Engineer: The target is the exodeoxyribonuclease 7 small subunit from Actinomycetes, possibly one domain of it: MTATNDTGGSTPAEPELGYEEAREQLNAVVRQLESGGLTLKDSLALWERGERLARVCEEWLEGARAKLAVALAEKEPEGSGTADTEAPF
The starting antibody Fv is: VH: QVQLQQSGPRLVRPSQTLSLTCAISGDSISNSFNSWSWIRQSPSRGLEWLGRTYYNSGWNNEYAVSVKSRITVNPDTSRNQFTLQLNSVTPEDTALYYCARGPSFPFLFYDYYWGQGTLVTVSS VL: QSALTQPASVSGSPGQSITISCTGTSSDIGGGDDITWYQQHPDKAPKVLLYYVDHRASGVSSRFSGSKSGNTASLTISGLQAEDQADYHCSSYTEETGEVFGGGTKLTVL

Structure prediction before any mutation:
Amino acid sequence: MTATNDTGGSTPAEPELGYEEAREQLNAVVRQLESGGLTLKDSLALWERGERLARVCEEWLEGARAKLAVALAEKEPEGSGTADTEAPF
Amino acid sequence: QVQLQQSGPRLVRPSQTLSLTCAISGDSISNSFNSWSWIRQSPSRGLEWLGRTYYNSGWNNEYAVSVKSRITVNPDTSRNQFTLQLNSVTPEDTALYYCARGPSFPFLFYDYYWGQGTLVTVSS
Amino acid sequence: QSALTQPASVSGSPGQSITISCTGTSSDIGGGDDITWYQQHPDKAPKVLLYYVDHRASGVSSRFSGSKSGNTASLTISGLQAEDQADYHCSSYTEETGEVFGGGTKLTVL
Repeated sequence: MTATNDTGGSTPAEPELGYEEAREQLNAVVRQLESGGLTLKDSLALWERGERLARVCEEWLEGARAKLAVALAEKEPEGSGTADTEAPF
Repeated sequence: QVQLQQSGPRLVRPSQTLSLTCAISGDSISNSFNSWSWIRQSPSRGLEWLGRTYYNSGWNNEYAVSVKSRITVNPDTSRNQFTLQLNSVTPEDTALYYCARGPSFPFLFYDYYWGQGTLVTVSS
Repeated sequence: QSALTQPASVSGSPGQSITISCTGTSSDIGGGDDITWYQQHPDKAPKVLLYYVDHRASGVSSRFSGSKSGNTASLTISGLQAEDQADYHCSSYTEETGEVFGGGTKLTVL
């Protein structure tokens, strides 16, 4: 078994924005696109940035959903009751 | 929690080069969502954006017209920091210098994360 | 050089509304909407209040509002409070100049 531990994954170490930062930047992108007044070239560049920011937000939300799913699986009470373990928001 | 820590001399003689360093923690200088600026403030001229560096398909720089002939902003990815070099300083370059993180897109000026500031005096 | 002109100072009493102007040219304020307002308390770095003329930054009170007409942008503070006493700066951005600031306005709350 050869170990290929350094296969050129030299994308900068997942420099992520926090969820709130990414959402705030995404909101600004959307507002700018909605306001108009950009050239086609600039609008496409801004849209591309918005797509990248949206993926950051999605990664955070999917991570939160995964943690909730694990917590629900670990807490399976027998004495049934109101199981308000769905994400409240 | 992004922090920007500044270092460099506080006294520079006229005609010399002012050099300041800004070290980044809590973010990567190569983060393509963000840009890395130098901004100064003086009582007589108020706030002045000097220039920035950012990574987007390679390293990019943008400089204010007033200092464009004298300024260089250099990223250092290995140390996760960036530097200001301002050549041929005069007493009019005396100011409180800030490094700051902002968005790397020219149409999005929504906030900065600021360093602590460095008061630089240019005097004989 | 400041292409943007602000009044040097303004004042108001608690509860009143005040407006701070920022006047430029058709090349900056009149030509685009990359216009930002900053609040700066003594001995602190500036903090964004509004961007893109009238969009409030996260956590900024709805007492702060912005507008633009012709070559003049305006920041309005309603329901003035003691903690609003600060310096206020406007800026505009173009690719030709980068970010350019106004001279700043000192707001005094009486």

Analyst: All structures and binding effects here come from computation, not measurement.

Engineer: Numbering each chain sequentially, what does VH F105L with VL A57V do?

Analyst: The modelled interaction gets stronger, making this variant the current lead. The starting design has no reliable placement on the target, whereas VH L105 now rests against target Q25, V29 and R49, and VL V57 grazes target E24. Leucine may fit this helical surface better than a rigid ring, though either change could be responsible.

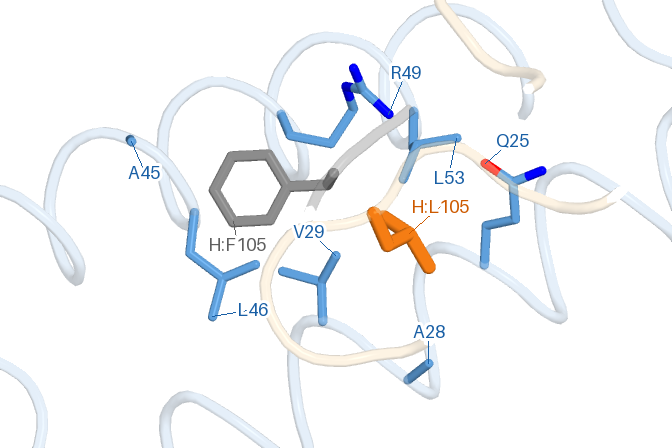
VH F105L near target Q25, V29 and R49, with the old side chain gray, the new one orange and target residues blue. These views use one predicted model apiece and draw its polar contacts as dashes; the text counts only contacts that most of the models share.

Engineer: What about VH N56D with VL H55N?

Analyst: The predicted strength is about the same, so the lead stays. VH 56 gives up a marginal contact with target R49, and VL 55 goes from hydrogen bonding with target R31 to just brushing it. Neither contact seems decisive in this pose.

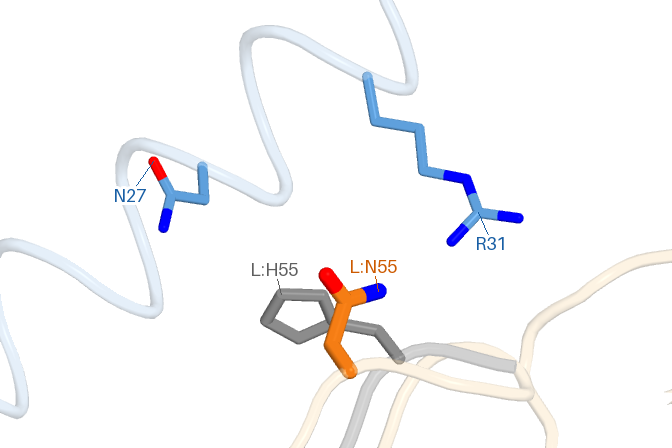
VL H55N beside target N27 and R31.

Engineer: And VL D34R/T97Y?

Analyst: That strengthens the modelled interaction, and both changes carry forward. VL D34 has no stable contact, but arginine there forms a salt bridge with target D42, plausibly turning repulsion into attraction. VL 97 makes no lasting contact either way. The pose also shifts: VH S32 trades a hydrogen bond to target R49 for bonds to E16, VH L105 gains target A45, and VH P103 and F107 leave target Q25 and Q32, respectively.

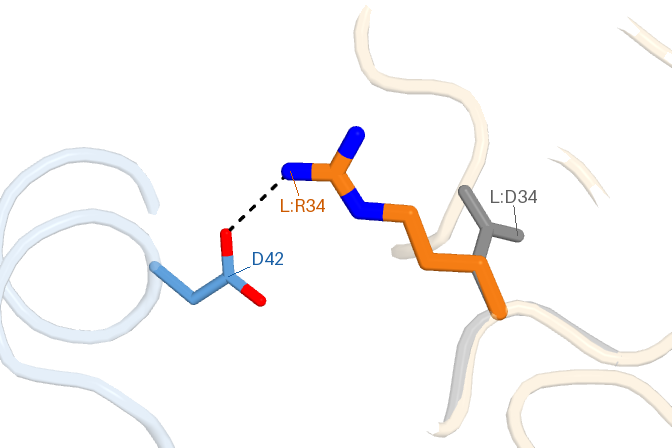
VL D34R near target D42, with the old binder overlaid on the new pose.

Engineer: How does VH R101Y with VL Y52S fare?

Analyst: The modelled interaction gets much weaker, and the variant cannot be placed reliably. In the lead, VH R101 forms a salt bridge with target E21, and VL Y52 lies against target Q32 and L38. Tyrosine lacks the charge for the first job and serine the bulk for the second, so both losses may matter.

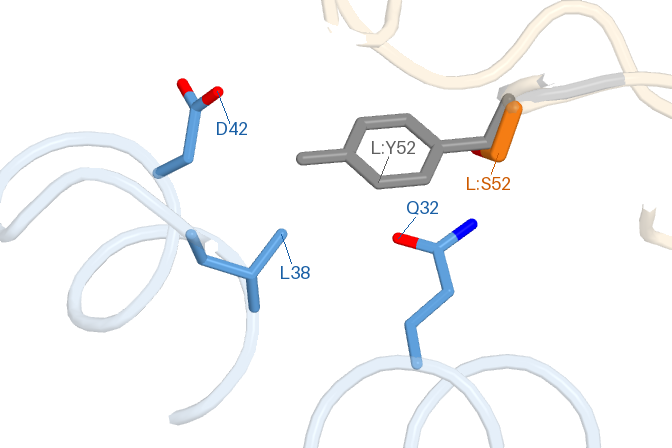
VL Y52S overlaid on the earlier pose, near target Q32, L38 and D42.

Engineer: What happens with VH S32T and VL R34Y?

Analyst: Predicted binding is stronger, and this becomes the current lead. VH T32 keeps serine's hydrogen bonds to target E16 and R52 and, with an extra methyl group, also packs against E16. VL Y34 replaces the salt bridge to target D42 with a hydrogen bond, while packing against D42 and L38. Both changes combine polar bonding with close packing, which may explain the gain. Elsewhere, VL Y51 picks up target A28 and VL Y52 gains target S35 and the G36 backbone, while VL H55 leaves target Q32.

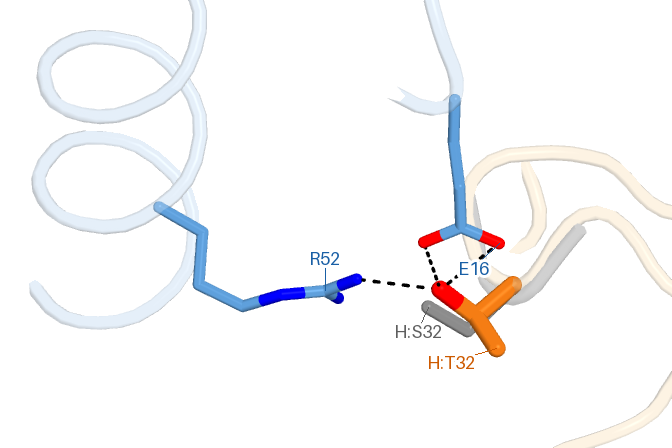
VH S32T beside target E16 and R52.

Engineer: What does VL D33N/H55N give?

Analyst: A weaker modelled interaction, so neither is kept. VL 33 has no stable contact before or after. VL N55 still lies against target R31 and hydrogen bonds to it, but lacks histidine's bond to target S35. The backbone bond from VL R56 to target R31 also goes, as does the packing of VH T32 against target E16. H55N may cost more than before because histidine now has the S35 bond to lose.

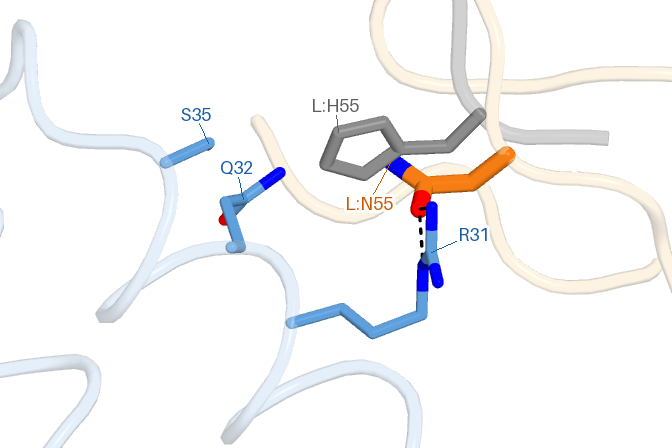
VL H55N near target R31, Q32 and S35.

Engineer: How about VH N34Y/Y112K with VL E95D?

Analyst: The modelled interaction grows stronger, and all three join the current lead. VH N34 only skims target L17 and Q25, while tyrosine packs against L17 and E21 and hydrogen bonds to E21 and Q25. VH 112 has no persistent contact in either form, and VL 95 keeps its salt bridge with target K41. Tyrosine's longer reach is the likeliest explanation, though it is not tested alone.

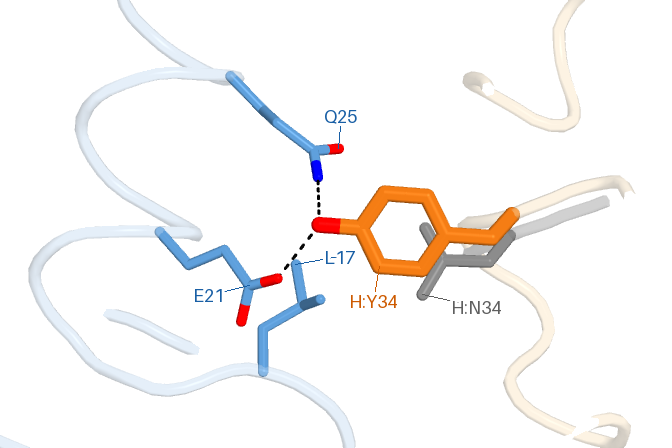
VH N34Y among target L17, E21 and Q25.

Engineer: And VH N31H/L108N?

Analyst: Predicted binding weakens sharply. VH 31 exchanges its packing and hydrogen bond at target E16 for contact with L17, and neighbouring VH T32 loses its hold on E16 too. VH 108, now polar, moves from target A28 to L46. New contacts from VH F107 to target Q32 and VH F109 to target A28 apparently cannot make up for releasing the E16 loop.

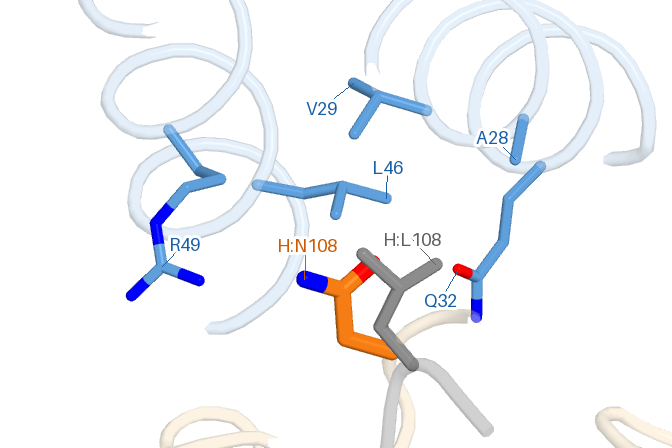
VH L108N near target A28, Q32 and L46.

Engineer: What comes of VH R101K/L105W?

Analyst: The modelled interaction is far weaker. Lysine keeps the charge at VH 101 but loses the salt bridge to target E21, suggesting that arginine's reach and shape matter. VH L105 nestles against target A45, L46 and R49, whereas tryptophan, perhaps too bulky, makes only a backbone hydrogen bond to R49. VH Y110 also loses its packing against target Q25 and A28.

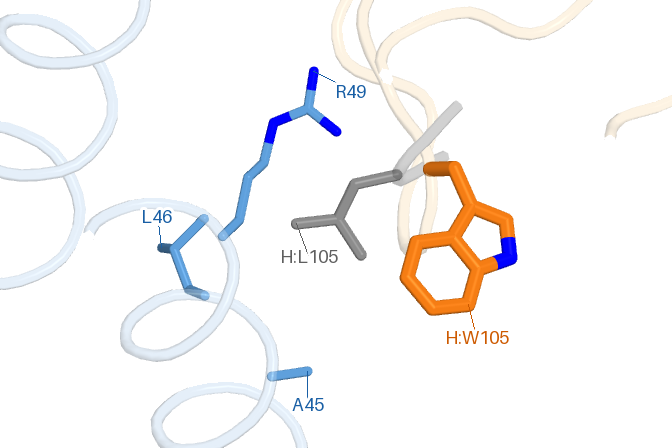
VH L105W beside target A45, L46 and R49.

Engineer: What about VH L108P with VL Y34R?

Analyst: It greatly weakens the modelled interaction, leaving no dependable pose. In the lead, VH L108 touches target A28, and VL Y34 engages target L38 and D42. An earlier lead accommodates arginine at VL 34, so suspicion falls more on proline, which restricts the backbone and could distort CDR-H3.

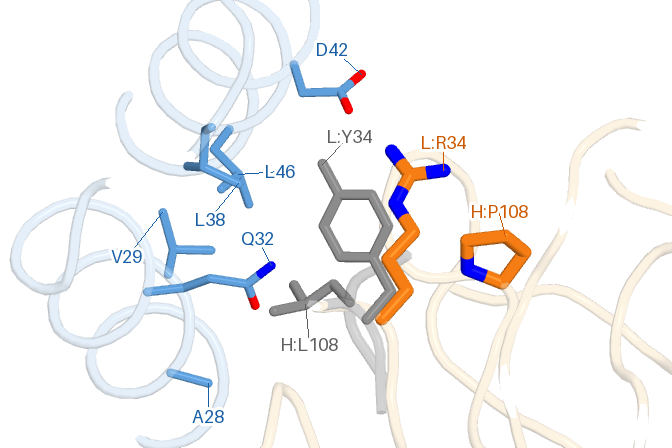
VL Y34R and VH L108P overlaid on the earlier pose, near target A28, L38 and D42.

Engineer: How does VH T32K with VL H55Q compare?

Analyst: Binding is predicted to be much weaker. VH K32 retains the backbone bond to target E16 but loses threonine's packing and its side-chain bonds to target E16 and R52. A short hydroxyl group can serve both an acid and a base, while lysine may be repelled by R52. VL Q55 scarcely reaches target R31 and lacks histidine's bonds to S35 and the R31 backbone.

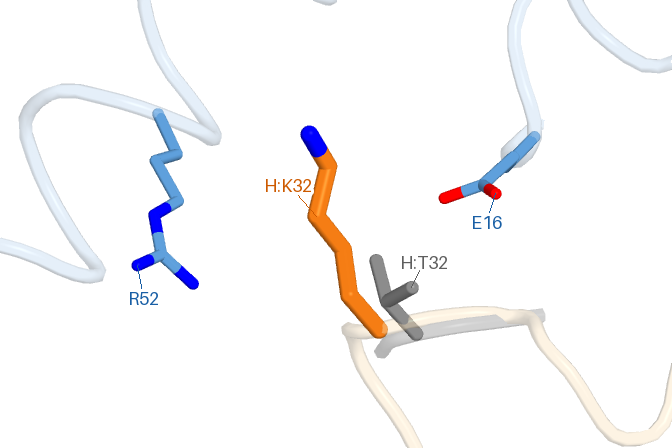
VH T32K near target E16 and R52.

Engineer: And VH F33R/Y34F?

Analyst: The modelled interaction becomes far weaker, with no trustworthy placement. The lead's VH F33 sits among target L17, L53 and V56, as well as E16, R49 and R52. Arginine would bring positive charge into a greasy patch already flanked by arginines. Phenylalanine at VH 34 also lacks the hydroxyl for bonding to target E21 and Q25.

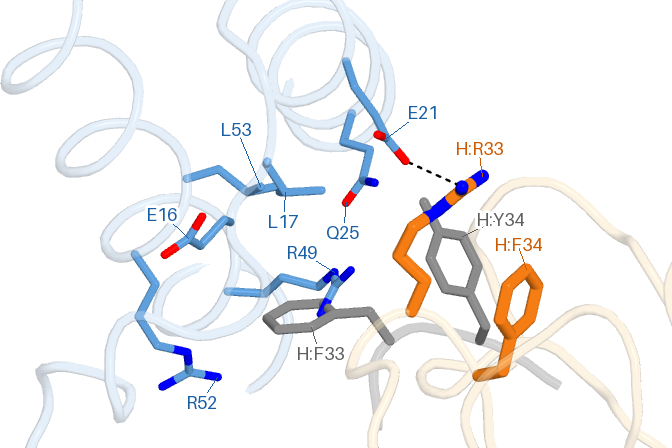
VH F33R/Y34F near target L17, E21, Q25, R49, R52 and L53.

Engineer: What does VH T32S with VL Y34D do?

Analyst: It makes the modelled interaction weaker. Both positions return to their starting residues. VH S32 keeps the hydrogen bonds but not the packing against target E16, and VL D34 loses target L38 and D42, plausibly because it is short and shares D42's charge. VH Y110 also slips off target A28, although VL Y51 gains a bond to target R31.

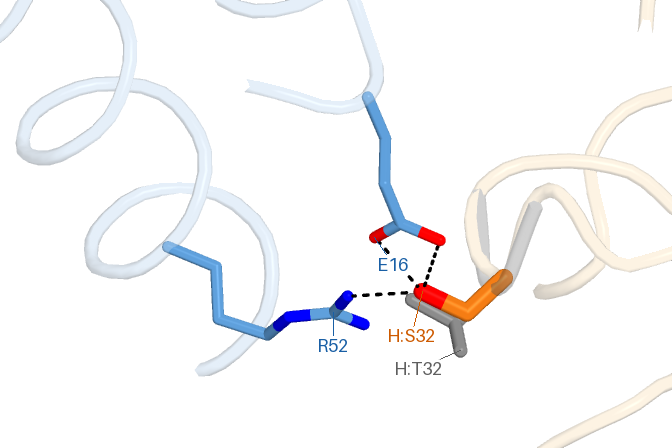
VH T32S beside target E16 and R52.

Engineer: What happens with VH S30V/Y110L?

Analyst: Predicted binding is far weaker, and the pose becomes uncertain. In the lead, VH S30 only brushes target E16, whereas VH Y110 hydrogen bonds to target Q25 and lies against Q25 and A28. Leucine offers neither ring nor hydroxyl, making it the more probable cause.

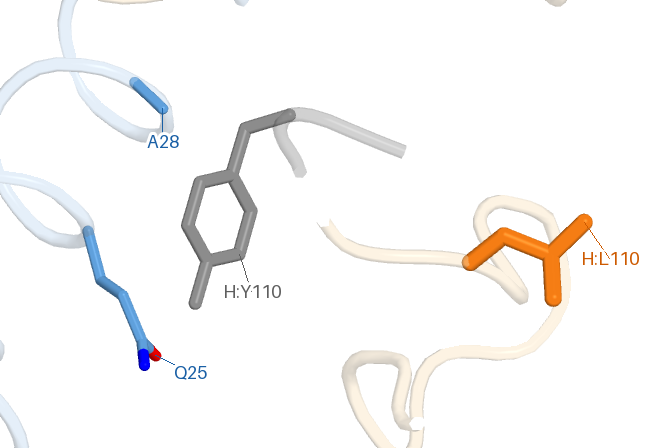
VH Y110L overlaid on the earlier pose, near target Q25 and A28.

Engineer: And VH S30T/F107E?

Analyst: The modelled interaction gets much weaker, and no reliable pose emerges. VH S30T is a modest change at a marginal contact with target E16. VH F107, however, packs against target D42 and L46, so glutamate would remove a hydrophobic surface and put one acid beside another, which probably matters more.

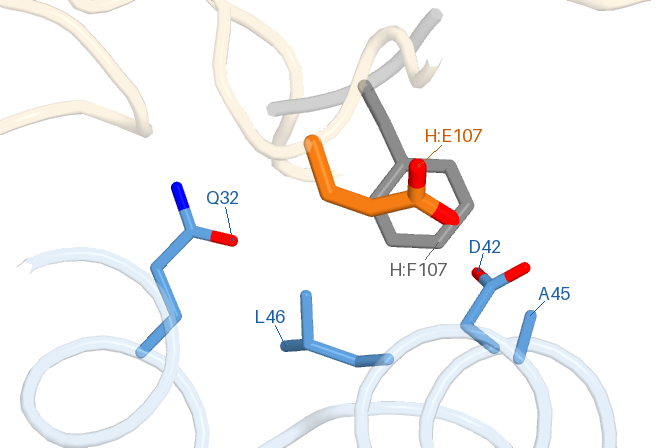
VH F107E near target D42, A45 and L46.

Engineer: Which design is best overall?

Analyst: The one carrying VH S32T/N34Y/F105L/Y112K and VL D34Y/A57V/E95D/T97Y. Its modelled interaction is far stronger than the starting design's, and its interface is confidently predicted. Its sequence is: VH: QVQLQQSGPRLVRPSQTLSLTCAISGDSISNTFYSWSWIRQSPSRGLEWLGRTYYNSGWNNEYAVSVKSRITVNPDTSRNQFTLQLNSVTPEDTALYYCARGPSLPFLFYDKYWGQGTLVTVSS VL: QSALTQPASVSGSPGQSITISCTGTSSDIGGGDYITWYQQHPDKAPKVLLYYVDHRVSGVSSRFSGSKSGNTASLTISGLQAEDQADYHCSSYTDEYGEVFGGGTKLTVL

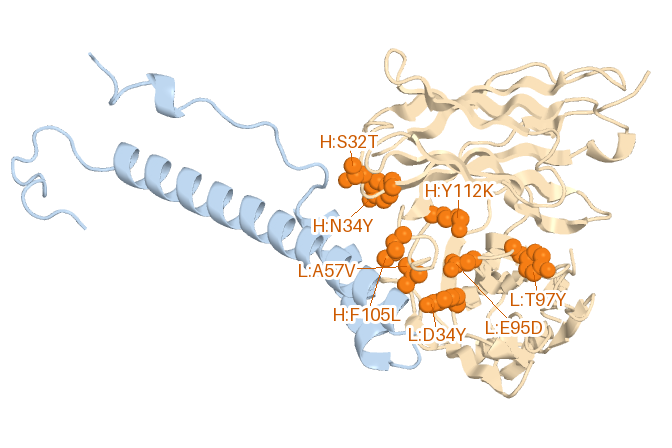
The whole final complex, with the target pale blue, the binder pale orange and side chains that differ from the start as orange spheres.

Engineer: What does this target want from a binder?

Analyst: The predictions favor hydrophobic packing bordered by well-placed polar groups, though the changes come in combinations, so individual roles are inferred. In CDR-H1, that means VH N31 and T32 holding target E16, VH F33 against target L17, L53 and V56, and VH Y34 bonding to target E21 and Q25. In CDR-H3, they favor arginine at VH 101 for target E21, nonpolar VH L105 and F107 around target L46, and VH L108 and Y110 over target A28, with that tyrosine also bonding to Q25.

On VL, they favor tyrosines at 34 and 52 around target L38, histidine at 55 for target R31 and S35, and an acid at 95 for target K41. They argue against acids facing target D42, positive charge at VH 32 or 33, tryptophan at VH 105, proline or asparagine at VH 108, smaller replacements for the contacting tyrosines, and even lysine in place of VH R101.